How does a protein grip a surface where charged side chains surround a few greasy ones? That is the problem posed by this site on translation initiation factor IF-3 from the Patescibacteria group, where a helix rich in glutamate and leucine lies beside a strand. Our binder is a nanobody, numbered sequentially along its chain. Every structure here is predicted, and every verdict on binding comes from computed scores rather than measurement.

Target: MATDRLRINNEIRAHELRVIGAQGENLGILPLERALQAALQAGLDLIEISPSAVPPVAKIMDYGKFEYERSKKEKVARSKVKISETKEVQIKVGTGDHDMLLKAKKAAEWLAEGHRVRAELFLKGRYKGMSEEFLKERLERFLLRIPYAYKVAEPITRSPKGFAGVIERDMQAQAKREKSIDKTRIGNKTNP

Starting nanobody: QVQLVETGGGLVQAGGSLRLSCAASGSISGILIMGWFRQAPGKEREFVATIYRLVVITYYADSVKGRFTISRDNGKNMVYLQMHSLKPEDTAIYYCAASRSNGYYDPEDFDYWGQGTQVTVSS

Structure prediction before any mutation:
Amino acid sequence: MATDRLRINNEIRAHELRVIGAQGENLGILPLERALQAALQAGLDLIEISPSAVPPVAKIMDYGKFEYERSKKEKVARSKVKISETKEVQIKVGTGDHDMLLKAKKAAEWLAEGHRVRAELFLKGRYKGMSEEFLKERLERFLLRIPYAYKVAEPITRSPKGFAGVIERDMQAQAKREKSIDKTRIGNKTNP
Amino acid sequence: QVQLVETGGGLVQAGGSLRLSCAASGSISGILIMGWFRQAPGKEREFVATIYRLVVITYYADSVKGRFTISRDNGKNMVYLQMHSLKPEDTAIYYCAASRSNGYYDPEDFDYWGQGTQVTVSS
């Protein structure tokens, strides 16, 4: 929340607050006036840290230190988020089996790394006149070569250059596939 | 989001035939695989057959290979199960199912289910 600003001192409107002291001690539920007085006597601020609680919760603490620690904690949480990109792979109606296999292997590597894959069937010349059903089938046949479990993130639809769809990894399905390979040979009931 | 409705169940003598139909509606453009599962009284739901929605690739349980055929009509958003040479052990509630995933044919991997249609094969 980019505009989420906590109320402090005279900005606090609640009539009573659950107050946490500077040493982390529970000062109990205090009227606002007494909570403000306690913060003033400590030479600190009264910060409404949980405004939606009943009664709201406030902490006696230096506001600058509070904001520094809050900003630092928020940066650490943000840095732990893995960055998933959308990688692109393009094929043509006439793309040969060897080239398709290489591109499918690359797509599998990207899926394993947590990326989404946008697969595009690029249409040029006379192929633009082929039926939508045929062209979508051609793109899905490429996707079937990818040696990693996936699910549809965006269905195959018309794009400016032809047809495209987006897939993302299916970790649950991939884990089941890997367990099945360990116990039995894949063939009859599993993916092609 | 996706609604599946089965039809075509009923009572049939052993050795007979039945054709089940599954009508799909809703947000079906993202469905990758459709298929049939069945559940006999007191048993777990088991895989019967699956078909990819765009590519004509099919898979069958060993117990139905050669007797059952799965097919589709994308123009009508329909999936069919043609059953021949039916046996009393084929008696079950048959469920149509759909998945957005390419990998697996366990019931847990399917996101959408119909309410089922009863098939009863008498001796």

Each mutant is made from the working design, the best so far, and compared with it.

## Tyrosine at 32

The binder's Leu32, in CDR1, rests against target Glu140 and Tyr150. Is p.Leu32Tyr worth making?

Prediction: Probably not; binding is expected to fall. No reliable pose emerges, perhaps because the ring is too bulky between helix and strand.

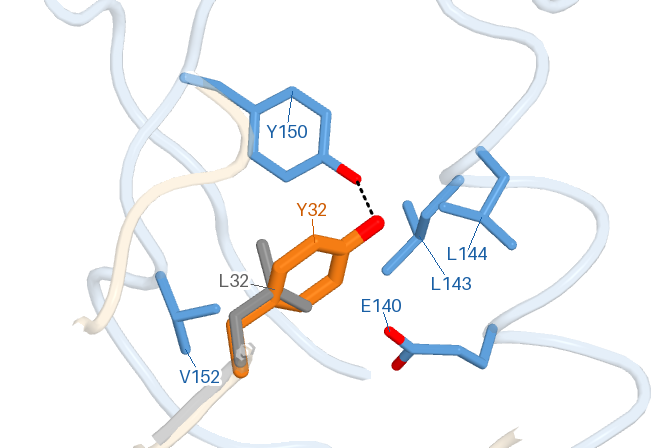
p.Leu32Tyr near target Glu140 and Tyr150, with the old side chain gray, the new one orange and target residues blue. These views use one predicted model apiece and draw its polar contacts as dashes; the text follows the consensus of the predictions, so the two can differ.

## Arginine at 55

The binder's Val55, in CDR2, touches target Glu140, Arg141 and Leu144. Is p.Val55Arg beneficial, detrimental or neutral?

Prediction: Detrimental. The model cannot place this mutant confidently. Arginine could pair with glutamate, but a long, charged chain may fit poorly where compact valine sits.

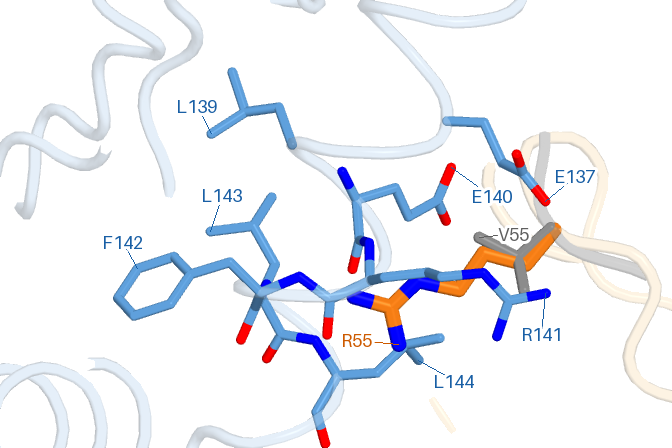
p.Val55Arg, overlaid on the earlier pose, near target Glu140, Arg141 and Leu144.

## Tyrosine at 54

Next door, the binder's Leu54 lies on target Lys136 and Glu140. Is p.Leu54Tyr a help, a hindrance or neither?

Prediction: A help. Tyr54 keeps those neighbors, adds Glu137 and makes a backbone hydrogen bond to Glu140. Its ring probably covers the hydrocarbon stems of these charged residues while tolerating their polar tips. Tyr54 joins the working design.

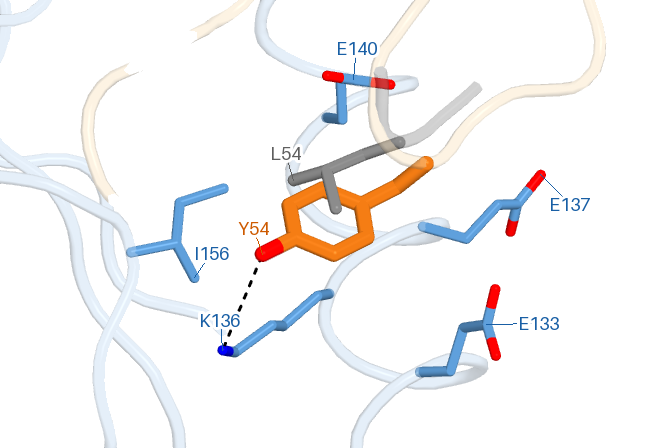
p.Leu54Tyr beside target Lys136, Glu137 and Glu140.

## Tryptophan at 55

The binder's Val55 now meets target Glu137, Glu140, Arg141 and Leu144, with a backbone hydrogen bond to Glu140. Does p.Val55Trp gain or lose affinity?

Prediction: It loses a great deal. The pose becomes uncertain, suggesting too little room for an indole so close to the helix.

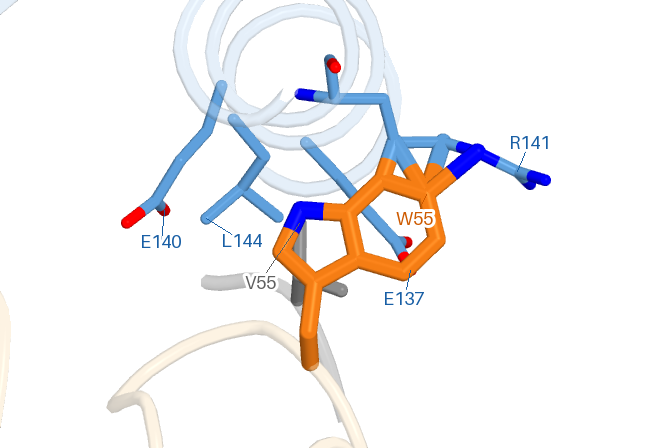
p.Val55Trp among target Glu137, Glu140, Arg141 and Leu144.

## Valine at 100

In CDR3, the binder's Arg100 hydrogen-bonds backbone to backbone with target Val152, though its charge sits near the likewise positive Lys151. Is binding lower or higher after p.Arg100Val?

Prediction: Lower, with no dependable pose. The contacts do not explain this, since valine removes the repulsion and could offer the same backbone bond.

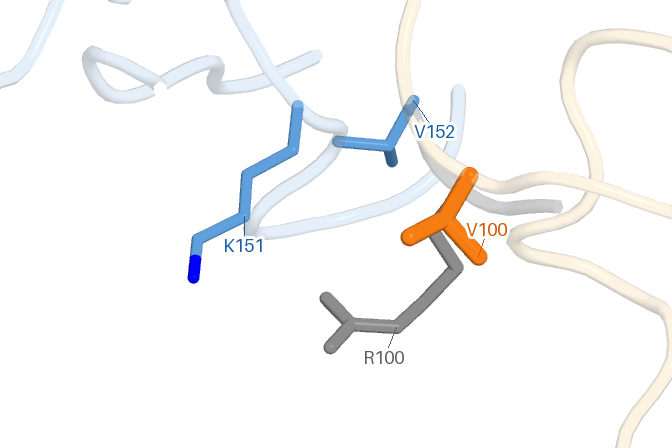
p.Arg100Val beside target Lys151 and Val152.

## Glycine at 55

The mutation p.Val55Gly strips away the binder side chain that lies against target Glu137, Glu140, Arg141 and Leu144. Is it worth it?

Prediction: Probably not; binding is expected to drop sharply, and no convincing complex forms. Glycine presumably gives up packing and loosens the loop. With larger residues also faring poorly, valine's size and shape seem to matter.

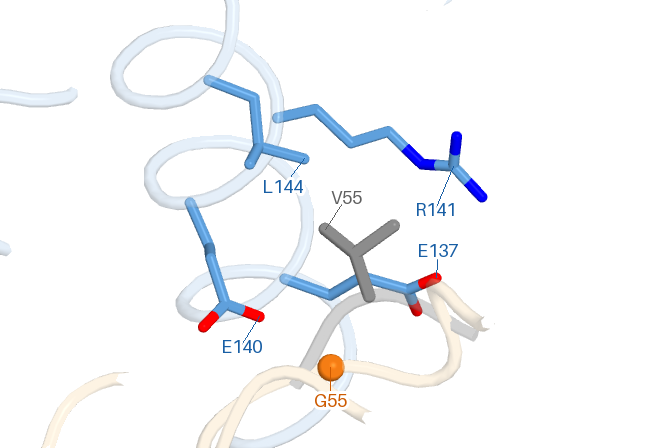
p.Val55Gly facing target Glu137, Glu140, Arg141 and Leu144.

## Positions 52, 55 and 100

The binder's Tyr52 touches target Glu140 and Leu144, Val55 sits on the same helix, and Arg100 bonds to Val152. Which label suits p.Tyr52Trp/p.Val55Pro/p.Arg100Gln: beneficial, detrimental or neutral?

Prediction: Strongly detrimental, leaving the pose unresolved. Proline lacks a backbone NH and may distort CDR2, but this mutant cannot separate the effects of its mutations.

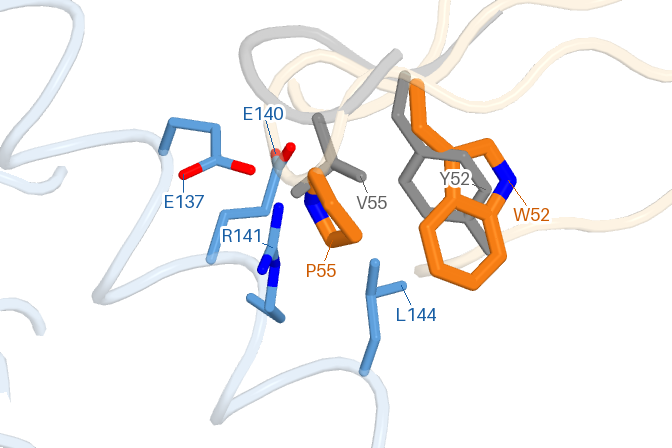
p.Tyr52Trp/p.Val55Pro, overlaid on the earlier pose, near target Glu140, Arg141 and Leu144.

## Histidine at 54

The binder's Tyr54 covers target Lys136, Glu137 and Glu140. Does p.Tyr54His help or hinder?

Prediction: It hinders. His54 retains Lys136 and Glu140, including the backbone bond, but loses Glu137. The binder's Tyr105 picks up target Ile186, evidently without compensating. Like leucine, histidine probably covers too little of the helix.

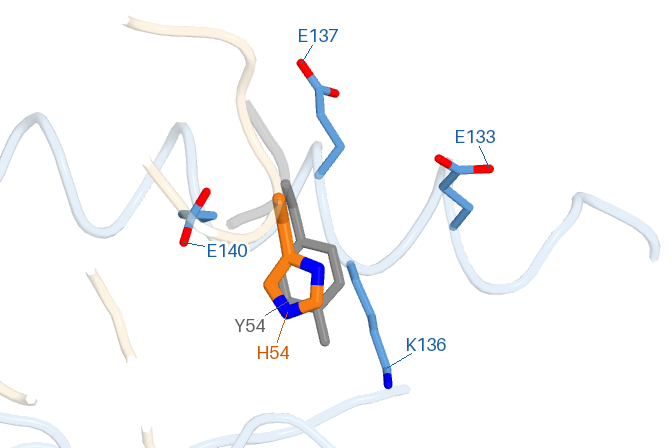
p.Tyr54His beside target Lys136, Glu137 and Glu140.

## Positions 54, 106 and 109

The binder's Tyr54 lies on the helix, Asp106 has no lasting partner, and Asp109 forms a salt bridge with target Lys176. Does p.Tyr54Asp/p.Asp106Tyr/p.Asp109Tyr gain or lose affinity?

Prediction: It loses heavily, and no trustworthy pose remains. An acid placed among glutamates could be responsible, as could the removed salt bridge or the added rings.

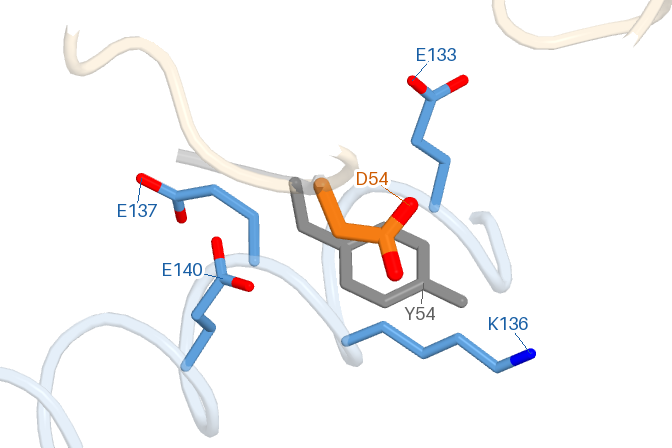
p.Tyr54Asp, overlaid on the earlier pose, near target Glu133, Lys136, Glu137 and Glu140.

## Tyrosine at 29

The binder's Ser29, in CDR1, touches target Pro155. Is binding lower or higher after p.Ser29Tyr?

Prediction: Lower. Tyr29 still meets Pro155 and finds no new partner. Aromatic rings often stack well on proline, so the contacts leave this loss unexplained.

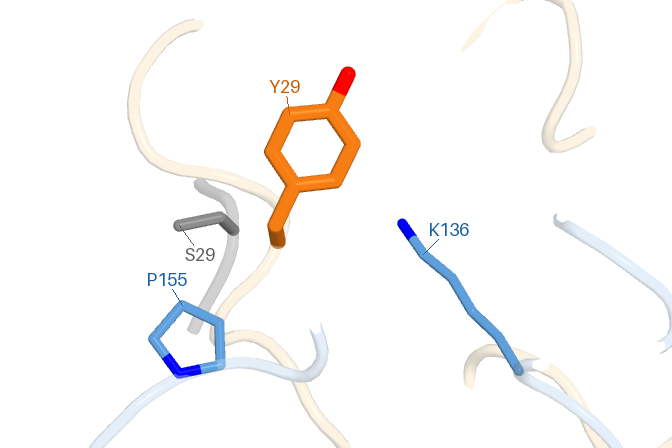
p.Ser29Tyr near target Lys136 and Pro155.

## Tryptophan at 52

The binder's Tyr52, in CDR2, leans on target Glu140 and Leu144. Is p.Tyr52Trp worth making alone?

Prediction: Probably, yes; a large gain is expected. Trp52 keeps the same partners, and the pose shifts. The binder's Asn102 gains a hydrogen bond to the backbone of target Tyr148, and its Asp111 a salt bridge with Lys151. Its Val55 leaves Leu144, while Ser101 loses hydrogen bonds to Tyr150 and Asp170.

The broader ring may cover the greasy patch better and reseat the nanobody. The earlier loss with Trp52 therefore probably arose from the mutations accompanying it. The working design takes Trp52.

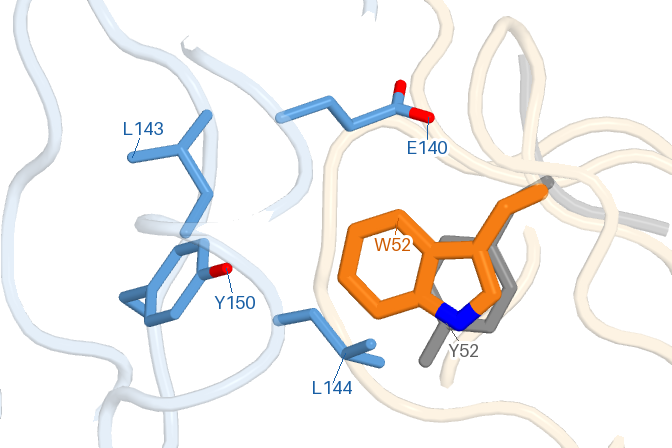
p.Tyr52Trp near target Glu140, Leu143 and Leu144.

## Positions 57, 99 and 105

The binder's Ile57, in CDR2, grazes target Leu144. In CDR3, Ser99 has no stable contact and Tyr105 just brushes target Asn191. Is p.Ile57Val/p.Ser99Thr/p.Tyr105Asp beneficial, detrimental or neutral?

Prediction: Beneficial. Val57 settles on Leu144, while Thr99 and Asp105 make no persistent contact. The binder's Trp52 now reaches target Leu143, although Leu32 loses Glu140 and Val55 loses Glu137 and Arg141. Closer packing on the leucines may explain the gain, but no single mutation can claim it. All three are carried forward.

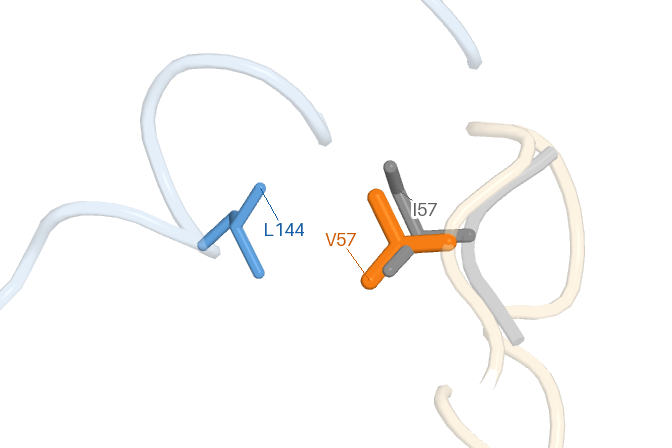
p.Ile57Val beside target Leu144.

## Positions 32, 54 and 102

The binder's Leu32 now touches target Tyr150 and Val152, and Tyr54 spans Glu133, Lys136, Glu137 and Glu140. Its Asn102 lies on Tyr150 and bonds to the backbones of Tyr148 and Tyr150. Is p.Leu32Lys/p.Tyr54Gln/p.Asn102Glu a help or a hindrance?

Prediction: A major hindrance, with no credible pose. Possible causes include a charge against nonpolar residues, the missing ring and the loss of asparagine's hydrogen-bond-donating amide.

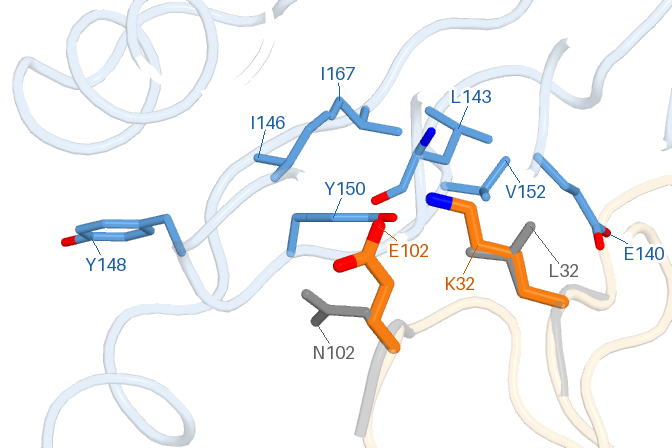
p.Leu32Lys/p.Asn102Glu, overlaid on the earlier pose, near target Tyr148, Tyr150 and Val152.

## Tyrosine at 101

The binder's Ser101, in CDR3, sits against target Lys151. Does p.Ser101Tyr gain or lose affinity?

Prediction: It loses affinity. Tyr101 touches Lys151 and Asp170, and the binder's Val55 regains Arg141. However, its Trp52 leaves Leu143, Arg100 loses a hydrogen bond to the Val152 backbone, and Asp111 loses its bridge to Lys151. The ring probably nudges the binder out of position.

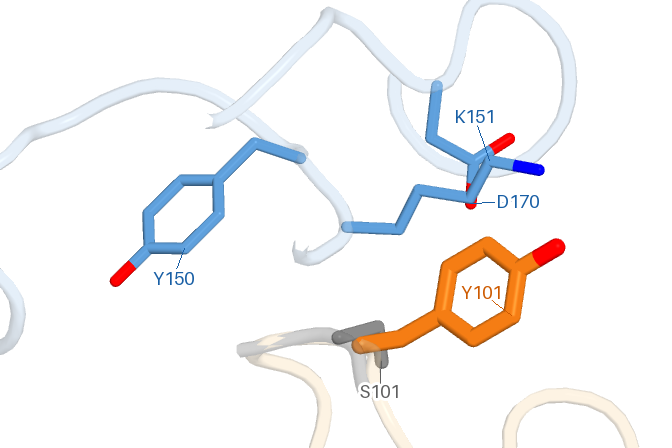
p.Ser101Tyr beside target Lys151 and Asp170.

## Isoleucine at 32

The binder's Leu32 rests on target Tyr150 and Val152. Is binding lower or higher after p.Leu32Ile?

Prediction: Neither; essentially the same. Ile32 keeps both partners, and the binder's Ser101 gains a hydrogen bond to the Tyr150 backbone. A similarly sized aliphatic chain apparently fits where tyrosine does not. The working design retains Leu32.

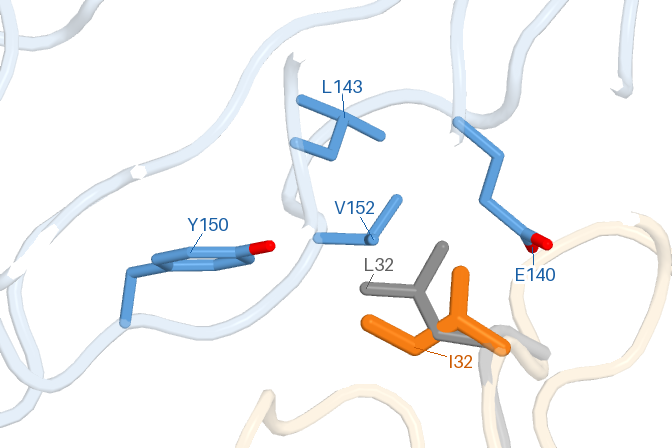
p.Leu32Ile near target Tyr150 and Val152.

## What the target wants

The best design overall carries p.Tyr52Trp/p.Leu54Tyr/p.Ile57Val/p.Ser99Thr/p.Tyr105Asp. Its interface is modelled confidently, and its predicted binding far exceeds that of the starting nanobody.

Final nanobody: QVQLVETGGGLVQAGGSLRLSCAASGSISGILIMGWFRQAPGKEREFVATIWRYVVVTYYADSVKGRFTISRDNGKNMVYLQMHSLKPEDTAIYYCAATRSNGYDDPEDFDYWGQGTQVTVSS

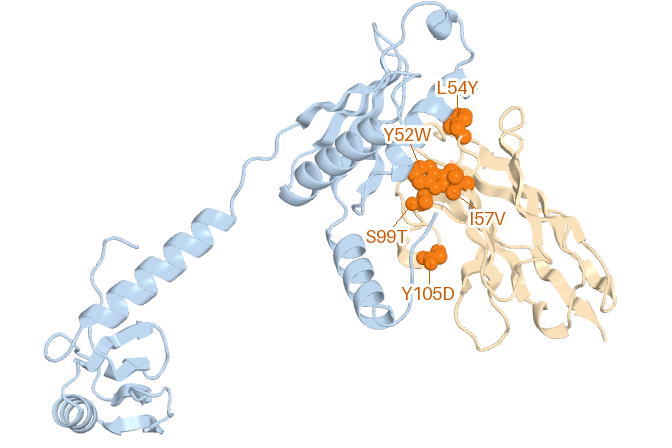
The final complex, with the target pale blue, the binder pale orange and side chains that differ from the start as orange spheres.

On the helix, the predictions favor broad aromatic rings at binder positions 52 and 54: tryptophan over target Glu140, Leu143 and Leu144, and tyrosine along Glu133, Lys136, Glu137 and Glu140. Beside them they favor compact valine at 55, with Val57 on Leu144 supported only as part of a group.

Along the strand, they favor a medium aliphatic side chain at binder position 32, against target Tyr150 and Val152. They also favor keeping the binder's Arg100 and Asn102, which bond to the target's backbone, with a small serine between them. In the final model, the binder's Asp106 and Glu108 pair with target Lys176 and its Asp111 with Lys151, though none is tested alone.

The predictions discourage tyrosine at binder positions 29, 32 and 101, a smaller residue at 54, valine at 100, and either bulk or glycine at 55.